Fitting a minibinder to a clostridial DNA polymerase beta domain

A surface that mixes tyrosines and aliphatic side chains with charged groups asks two things of a binder: it has to cover the nonpolar atoms, and it has to leave the polar ones with either a partner or access to water. That is the problem at this site on a DNA polymerase beta domain protein region from Clostridia.

The target sequence is: MSDIKLENYQDIINKVVEELKGLYGDKLRKIVLYGSYAKGTQNEESDIDIAVLVDEDEQVLKDYENKLDEIISEIGYRSFKLISIVDISYQRYMQYKEILPYYKNIENEGIVLYE

The starting design, a helical minibinder of 64 residues, is: SEEIEFLKRYIEILKKGAEEGNEPAIELYEEFMNGEGDEKFEKLIEDNDPDEILEAAEKKFLNQ

Structure prediction before any mutation:
């Protein structure tokens, strides 16, 4: 079995979705692409910006931090892309998505990758 | 809820101040745009009366 680079965008997205489903299990509610890739304004130096909405309390999300960082690093290394994944409490996102500018941007320009 | 309404008004004050060129408002509004401002606001309302926070924000960010 060869070491396979994640050379195209769809393979990167598929791998991200696979890894996040494995990490959060049935707590995973939604994965959203936002930022320049969602707007189509990306260049070769652009981060792939991903928000993952998780049915957990915000304090519990801190327990996932090390494993999430490992996923980001592995996919980034294999793809030679800057990958940014931020996990967000689903309930907090739904509560503030029309108020907090960061969440509003995800809501207004985001492309749902998994739901 | 009351916290959501206060946060909404606080963000509107920052946005207006930033549009008018107030440097502290620009910096703090950018923190909210980057997902970093809400923790500061939550801490601020824990320690203080929300109405006093809004009044101070209007003076600080919309004055001049």
């Amino acid at each position: 079995m060869s070491d396979i680079k994640l050379e195209n965008y769809q393979d990167i997205i598929n791998k991200v979705v696979e890894e996040l489903k494995g990490l959060y299990g049935d707590k995973l509610r939604k994965i959203v692409l936002y930022g320049s890739y969602a707007k189509g304004t990306q260049n070769e130096e652009s981060d792939i910006d991903i928000a993952v909405l998780v049915d957990e309390d915000e304090q519990v999300l801190k327990d996932y931090e090390n494993k999430l960082d490992e996923i980001i690093s592995e996919i980034g290394y294999r793809s030679f892309k800057l990958i940014s994944i931020v996990d967000i409490s689903y309930q907090r996102y739904m509560q503030y998505k029309e108020i907090l500018p960061y969440y509003k941007n995800i809501e207004n320009e985001g492309i749902v990758l998994y739901e | 809820s009351e916290e959501i309404e206060f946060l909404k008004r606080y963000i509107e004050i920052l946005k207006k101040g930033a549009e008018e060129g107030n440097e502290p408002a620009i910096e703090l509004y950018e923190e909210f745009m980057n997902g970093e401002g809400d923790e500061k606001f939550e801490k601020l309302i824990e320690d203080n009366d929300p109405d006093e926070i809004l009044e101070a924000a209007e003076k600080k960010f919309l004055n001049q």

Every structure and outcome here is a computed view of the interface, with nothing measured at the bench. Each variant is built on the best design so far, the parent sequence, and judged against it.

I4A trims an isoleucine in the binder's first helix, at a stage when the design has no reliable placement on the target. Relative to the parent sequence, it makes the predicted interaction neither stronger nor weaker. The placement remains uncertain, leaving no contacts to interpret, and Ile4 stays.

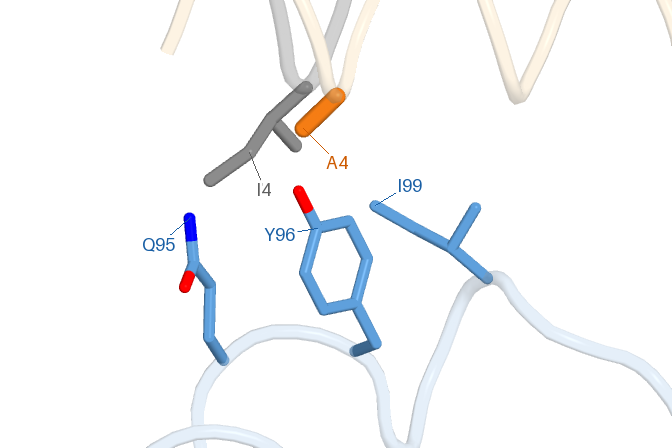
I4A, with the old side chain in gray, the new one in orange, and target Gln95, Tyr96 and Ile99 in blue. Here and below, any dashes link polar atoms that lie close in one sampled model; the discussion ignores those that don't recur across predictions.

F41L exchanges an aromatic ring for a branched aliphatic side chain in the third helix of this still unplaced binder. With F41L, the binder is predicted to hold the target more tightly, and the mutation is kept. Leu41 makes no consistent contact with the target, so the benefit may be indirect, perhaps through the packing of the binder's own helices.

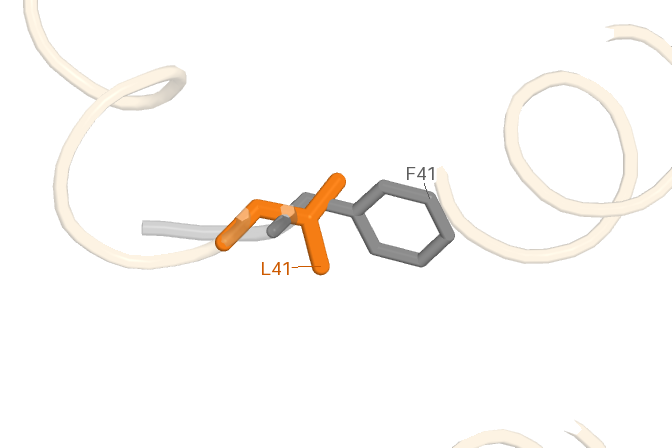
F41L, with no target residue near enough to be drawn.

G35P replaces a glycine in the third helix that only grazes target Tyr102. Predicted affinity goes up sharply, and the proline is carried forward. Pro35 rests against target Val86 and Tyr102, and the interface rearranges. Binder Ile4 meets target Tyr96, binder Met33 meets target Asn105, and binder Lys15 comes near the similarly charged target Lys104. The binder's Leu7 and Phe32 leave the target's Ile99 and Leu100, respectively, and its Asp38 loses a salt bridge to target Arg92. Proline probably helps both by supplying a nonpolar ring and by restraining a backbone that glycine leaves flexible.

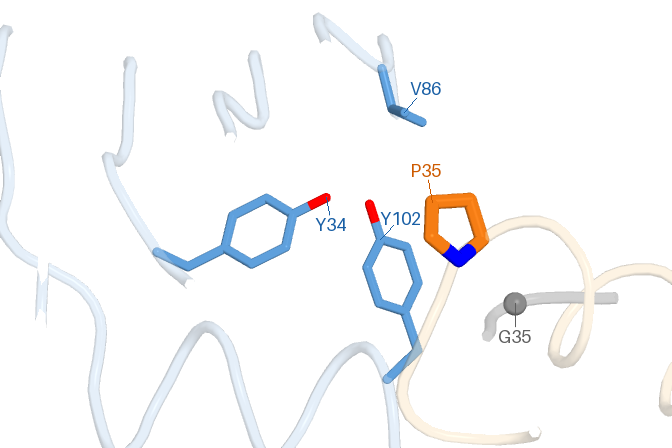
G35P beside target Tyr34, Val86 and Tyr102.

D38N neutralizes a third-helix aspartate lying against target Tyr102. In silico, this should raise affinity, and it joins the parent sequence. Asn38 keeps the tyrosine contact, while binder Leu41 and Glu42 settle onto target Leu100. An amide is cheaper to strip of water than a carboxylate, which may let this helix sit closer to the nonpolar surface.

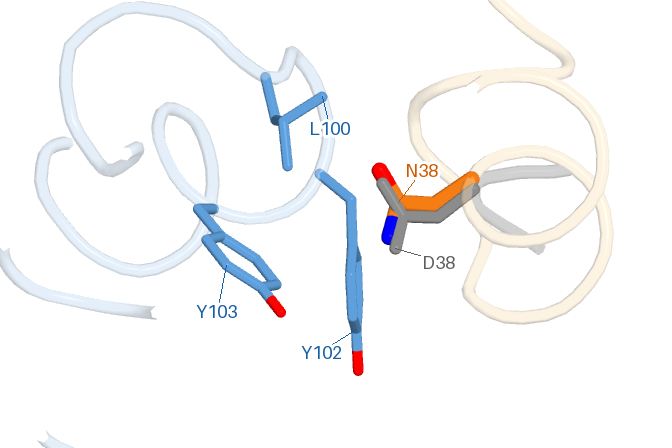
D38N with target Leu100, Tyr102 and Tyr103.

F32E puts a carboxylate in the second helix, where Phe32 covers target Pro101 and forms a backbone-to-backbone hydrogen bond with target Tyr102. The modelled interaction becomes far weaker than that of the parent sequence. The binder no longer finds a reliable placement, suggesting that it depends on nonpolar bulk over this proline. Phe32 is retained.

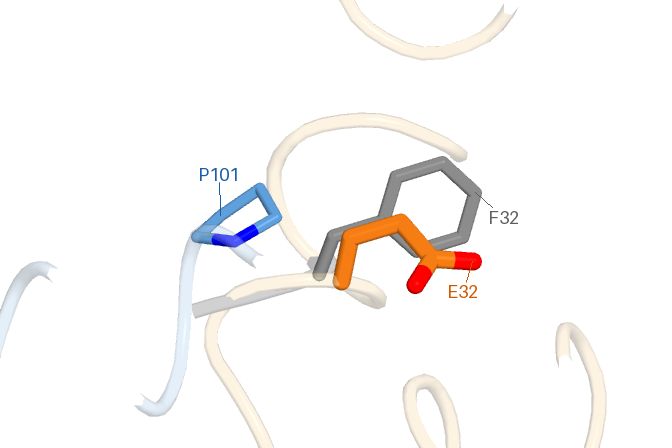
F32E next to target Pro101.

L41S substitutes a small polar residue for the third-helix leucine that now touches target Leu100. The binder is expected to bind much less tightly, so the leucine stays. Ser41 hydrogen-bonds to target Arg92, and binder Asn38 moves from target Tyr102 to Tyr103. In the binder's first helix, Glu3 loses its hydrogen bond to target Tyr96 and Lys8 comes off target Ile99. The new polar contacts seem a poor return for the lost hydrophobic packing.

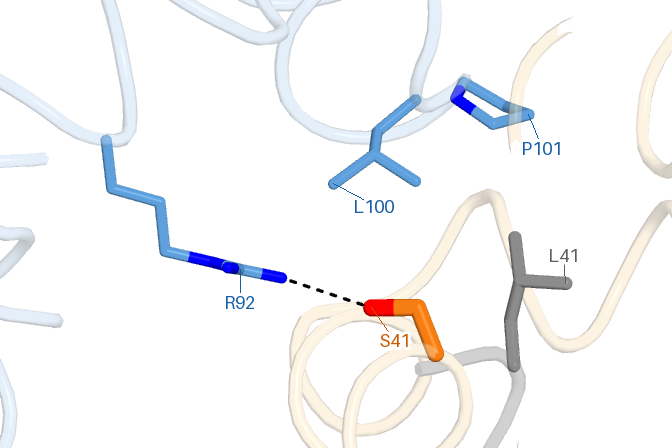
L41S with target Arg92, Leu100 and Pro101.

E42D shortens a third-helix glutamate that lies against target Arg92 and Leu100, forms a salt bridge with that arginine, and sits near the like charge of target Glu58. Computed affinity goes down, and the variant is dropped. Asp42 preserves the salt bridge but loses the packing, and binder Leu41 also parts from target Leu100. Charge alone appears insufficient here, with glutamate's extra methylene probably providing useful reach and surface.

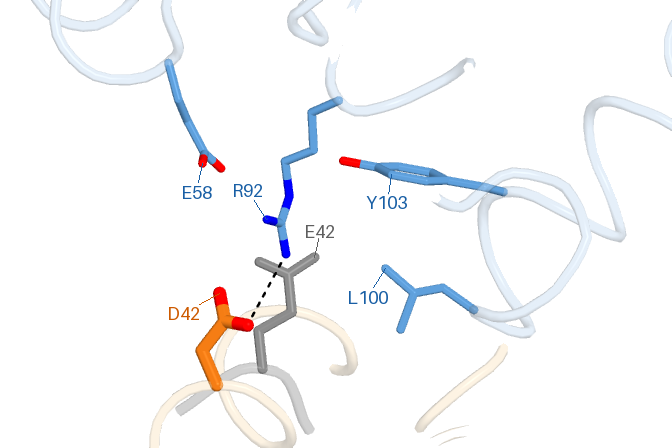
E42D among target Glu58, Arg92, Leu100 and Tyr103.

M33E+N34T alters the end of the second helix, where Met33 leans on target Asn105, and the following loop, where Asn34 brushes target Tyr102. By prediction, the pair should raise affinity, and both are adopted. Glu33 and Thr34 make much the same contacts as their predecessors, so the interface offers no clear explanation, and neither mutation can be credited alone.

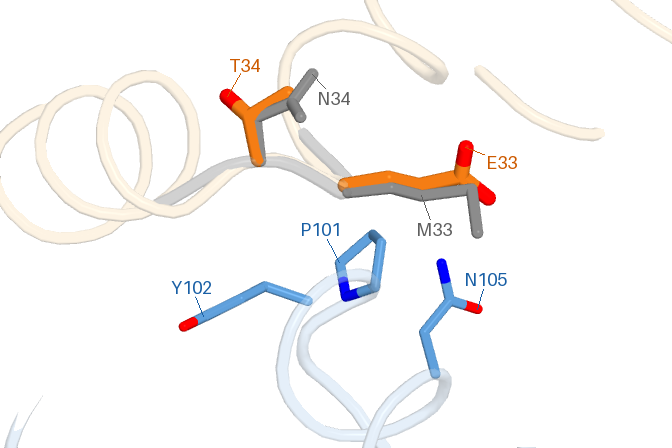
M33E+N34T near target Pro101, Tyr102 and Asn105.

E20L makes a first-helix glutamate hydrophobic at a position with no lasting target contact. Compared with the parent sequence, the predicted interaction is no stronger or weaker. Leu20 also fails to engage the target, which likely explains the indifference, although binder Glu3 gains packing against target Tyr96. The mutation is not kept.

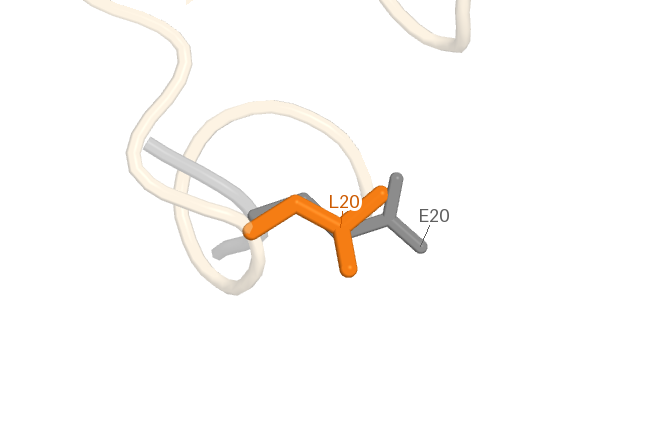
E20L, with no target residue within drawing distance.

K16E reverses a charge in the same helix, again at a residue with no steady partner on the target. The binder is predicted to bind just as tightly, and Lys16 remains. Glu16 finds no partner either. Binder Glu3 picks up packing with target Tyr96 and binder Glu33 a hydrogen bond to target Asn105, without apparent benefit.

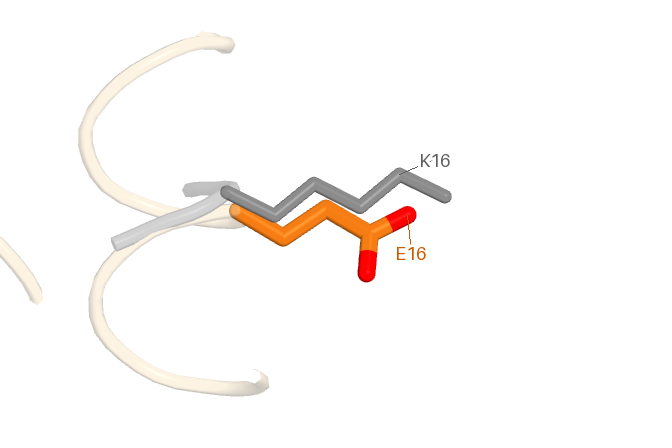
K16E, with no target residue close enough to show.

L41F restores the original phenylalanine where the third-helix leucine contacts target Leu100. Modelled affinity falls steeply, and Leu41 is retained. Phe41 still touches target Leu100, but binder Glu42 loses that residue and gains packing on target Arg92. Binder Glu3 loses its salt bridge to the arginine, while binder Glu33 gains a hydrogen bond to target Asn105. With leucine outperforming both serine and phenylalanine, the position seems to need a hydrophobic group of the proper size and shape to leave its neighbours in place.

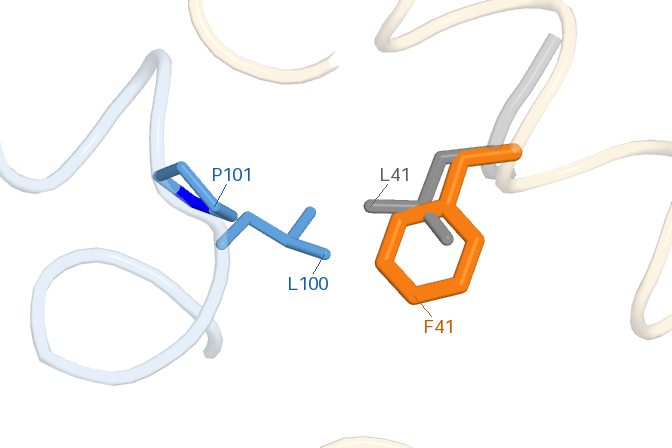
L41F beside target Leu100 and Pro101.

K8Y replaces a first-helix lysine that lies along target Ile99. In silico, this should not alter affinity. Tyr8 only skims the isoleucine, suggesting that close packing from this position contributes little. The parent sequence keeps Lys8.

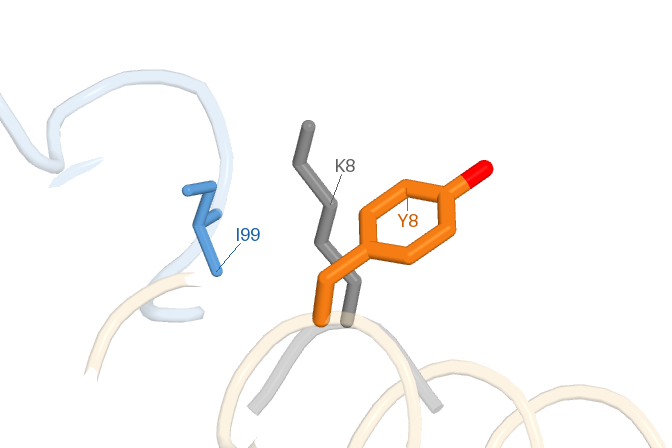
K8Y next to target Ile99.

I4L moves the branch point of a first-helix side chain that touches target Gln95, Tyr96 and Ile99. The computed interaction is about as strong as that of the parent sequence, which stays unchanged. Leu4 gives up the glutamine but holds the tyrosine and isoleucine, so either isomer seems to provide adequate nonpolar cover.

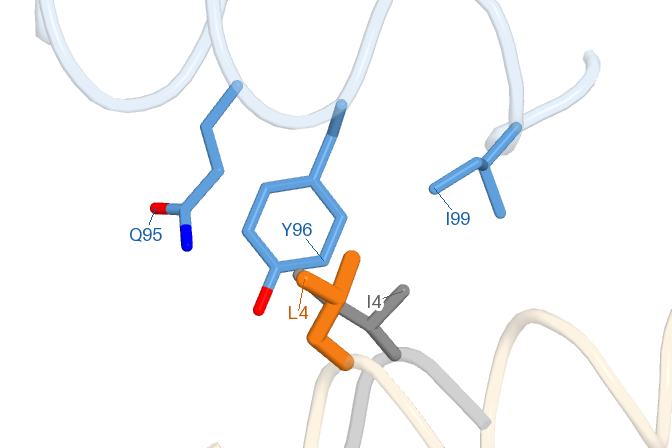
I4L with target Gln95, Tyr96 and Ile99.

R9A+F32W removes a first-helix arginine with no regular target contact and enlarges the second-helix ring over target Pro101, at the residue whose backbone bonds to target Tyr102. The binder is expected to bind about as tightly, and neither mutation is adopted. Trp32 still covers the proline, though the backbone hydrogen bond is no longer seen. Binder Ile11 gains contact with target Ile99 and Leu100, and binder Glu33 hydrogen-bonds to target Asn105. A larger aromatic appears tolerable where glutamate is not, although the two mutations could be offsetting each other.

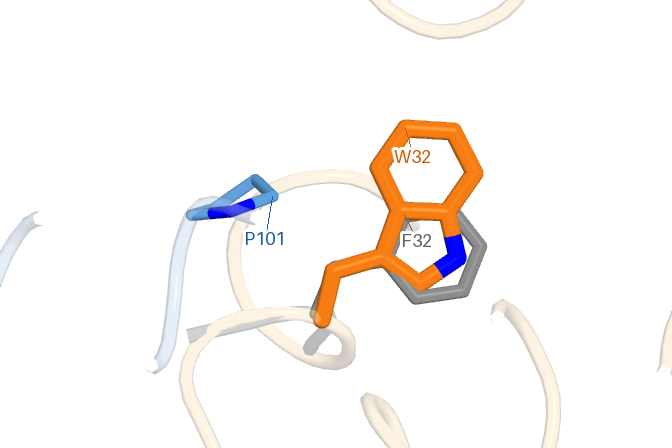
F32W beside target Pro101.

Y29K swaps another second-helix aromatic resting on target Pro101 for a flexible cation. Predicted affinity drops, so Tyr29 stays. Lys29 has no stable hold on the target, and binder Ile4 slips away from target Gln95. Aromatic faces pair well with proline rings, and losing that pairing is the likely cost.

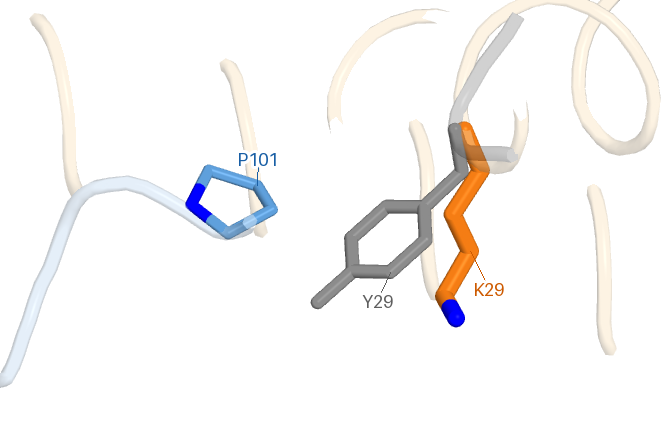
Y29K near target Pro101.

E3F replaces the first-helix glutamate that forms a salt bridge with target Arg92 and a hydrogen bond with target Tyr96. By calculation, this should lower affinity, and the variant is set aside. Phe3 lies against the tyrosine, while binder Leu7 reaches target Ile99 and binder Glu33 reaches target Pro101. The added packing apparently cannot replace a carboxylate at this polar edge of the site.

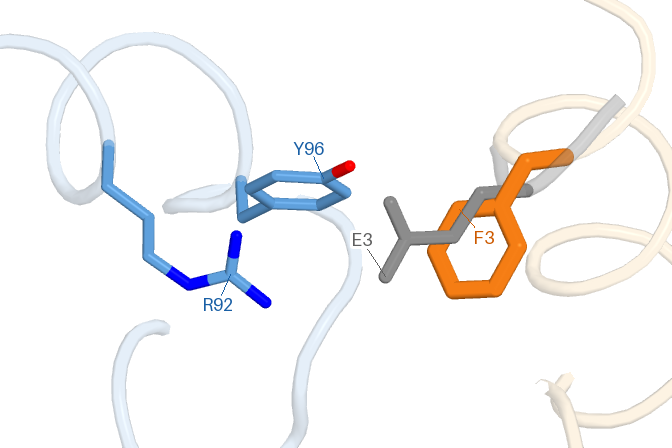
E3F with target Arg92 and Tyr96.

L7A cuts back a first-helix leucine that contacts target Tyr96 and Leu100. Relative to the parent sequence, it makes the predicted interaction stronger, and it is kept. Ala7 touches only the tyrosine, but contacts form elsewhere: binder Glu33 hydrogen-bonds to target Asn105, binder Asn38 hydrogen-bonds to target Tyr103, and binder Glu42 packs against target Arg92. The smaller side chain may let the whole binder seat better. The Asn105 bond is unlikely to be the full explanation, since it also appears in variants that bring no gain.

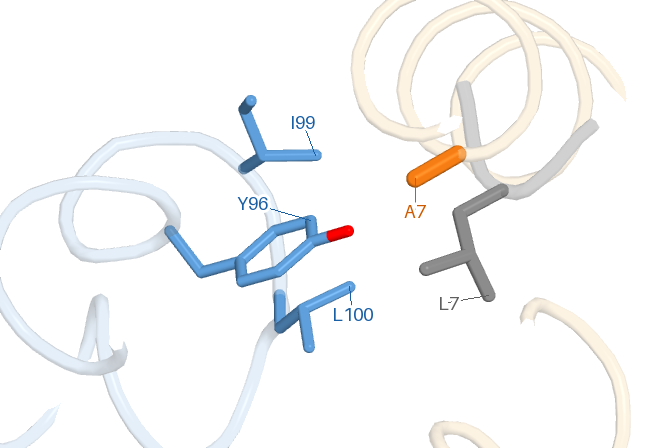
L7A among target Tyr96, Ile99 and Leu100.

The best design overall is L7A+M33E+N34T+G35P+D38N+F41L, which has a confidently modelled interface and is predicted to bind far better than the start.

Its sequence is: SEEIEFAKRYIEILKKGAEEGNEPAIELYEEFETPEGNEKLEKLIEDNDPDEILEAAEKKFLNQ

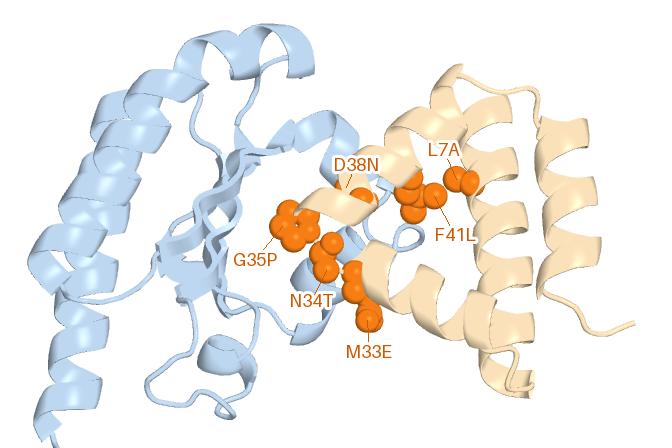
The whole final complex, with the target in pale blue, the binder in pale orange, and side chains that differ from the start as orange spheres.

The predictions favor a binder that fits nonpolar side chains around the target's stretch from Ile99 to Tyr102. That means aromatic rings at binder positions 29 and 32 over target Pro101, proline at 35 against target Val86 and Tyr102, and leucine at 41 on target Leu100. They also favor a small residue at binder position 7 beside target Tyr96, and a neutral amide at 38 beside target Tyr102 and Tyr103. Toward target Arg92, they prefer glutamates at binder positions 3 and 42, with binder Glu46 adding an untested salt bridge.

Binder positions 4, 8, 16 and 20 tolerate the substitutions tried without gaining from them. The changes the predictions disfavor are charges in place of the aromatics on target Pro101, serine or phenylalanine at binder position 41, a shorter acid at 42, and a hydrophobic ring in place of the acid at 3.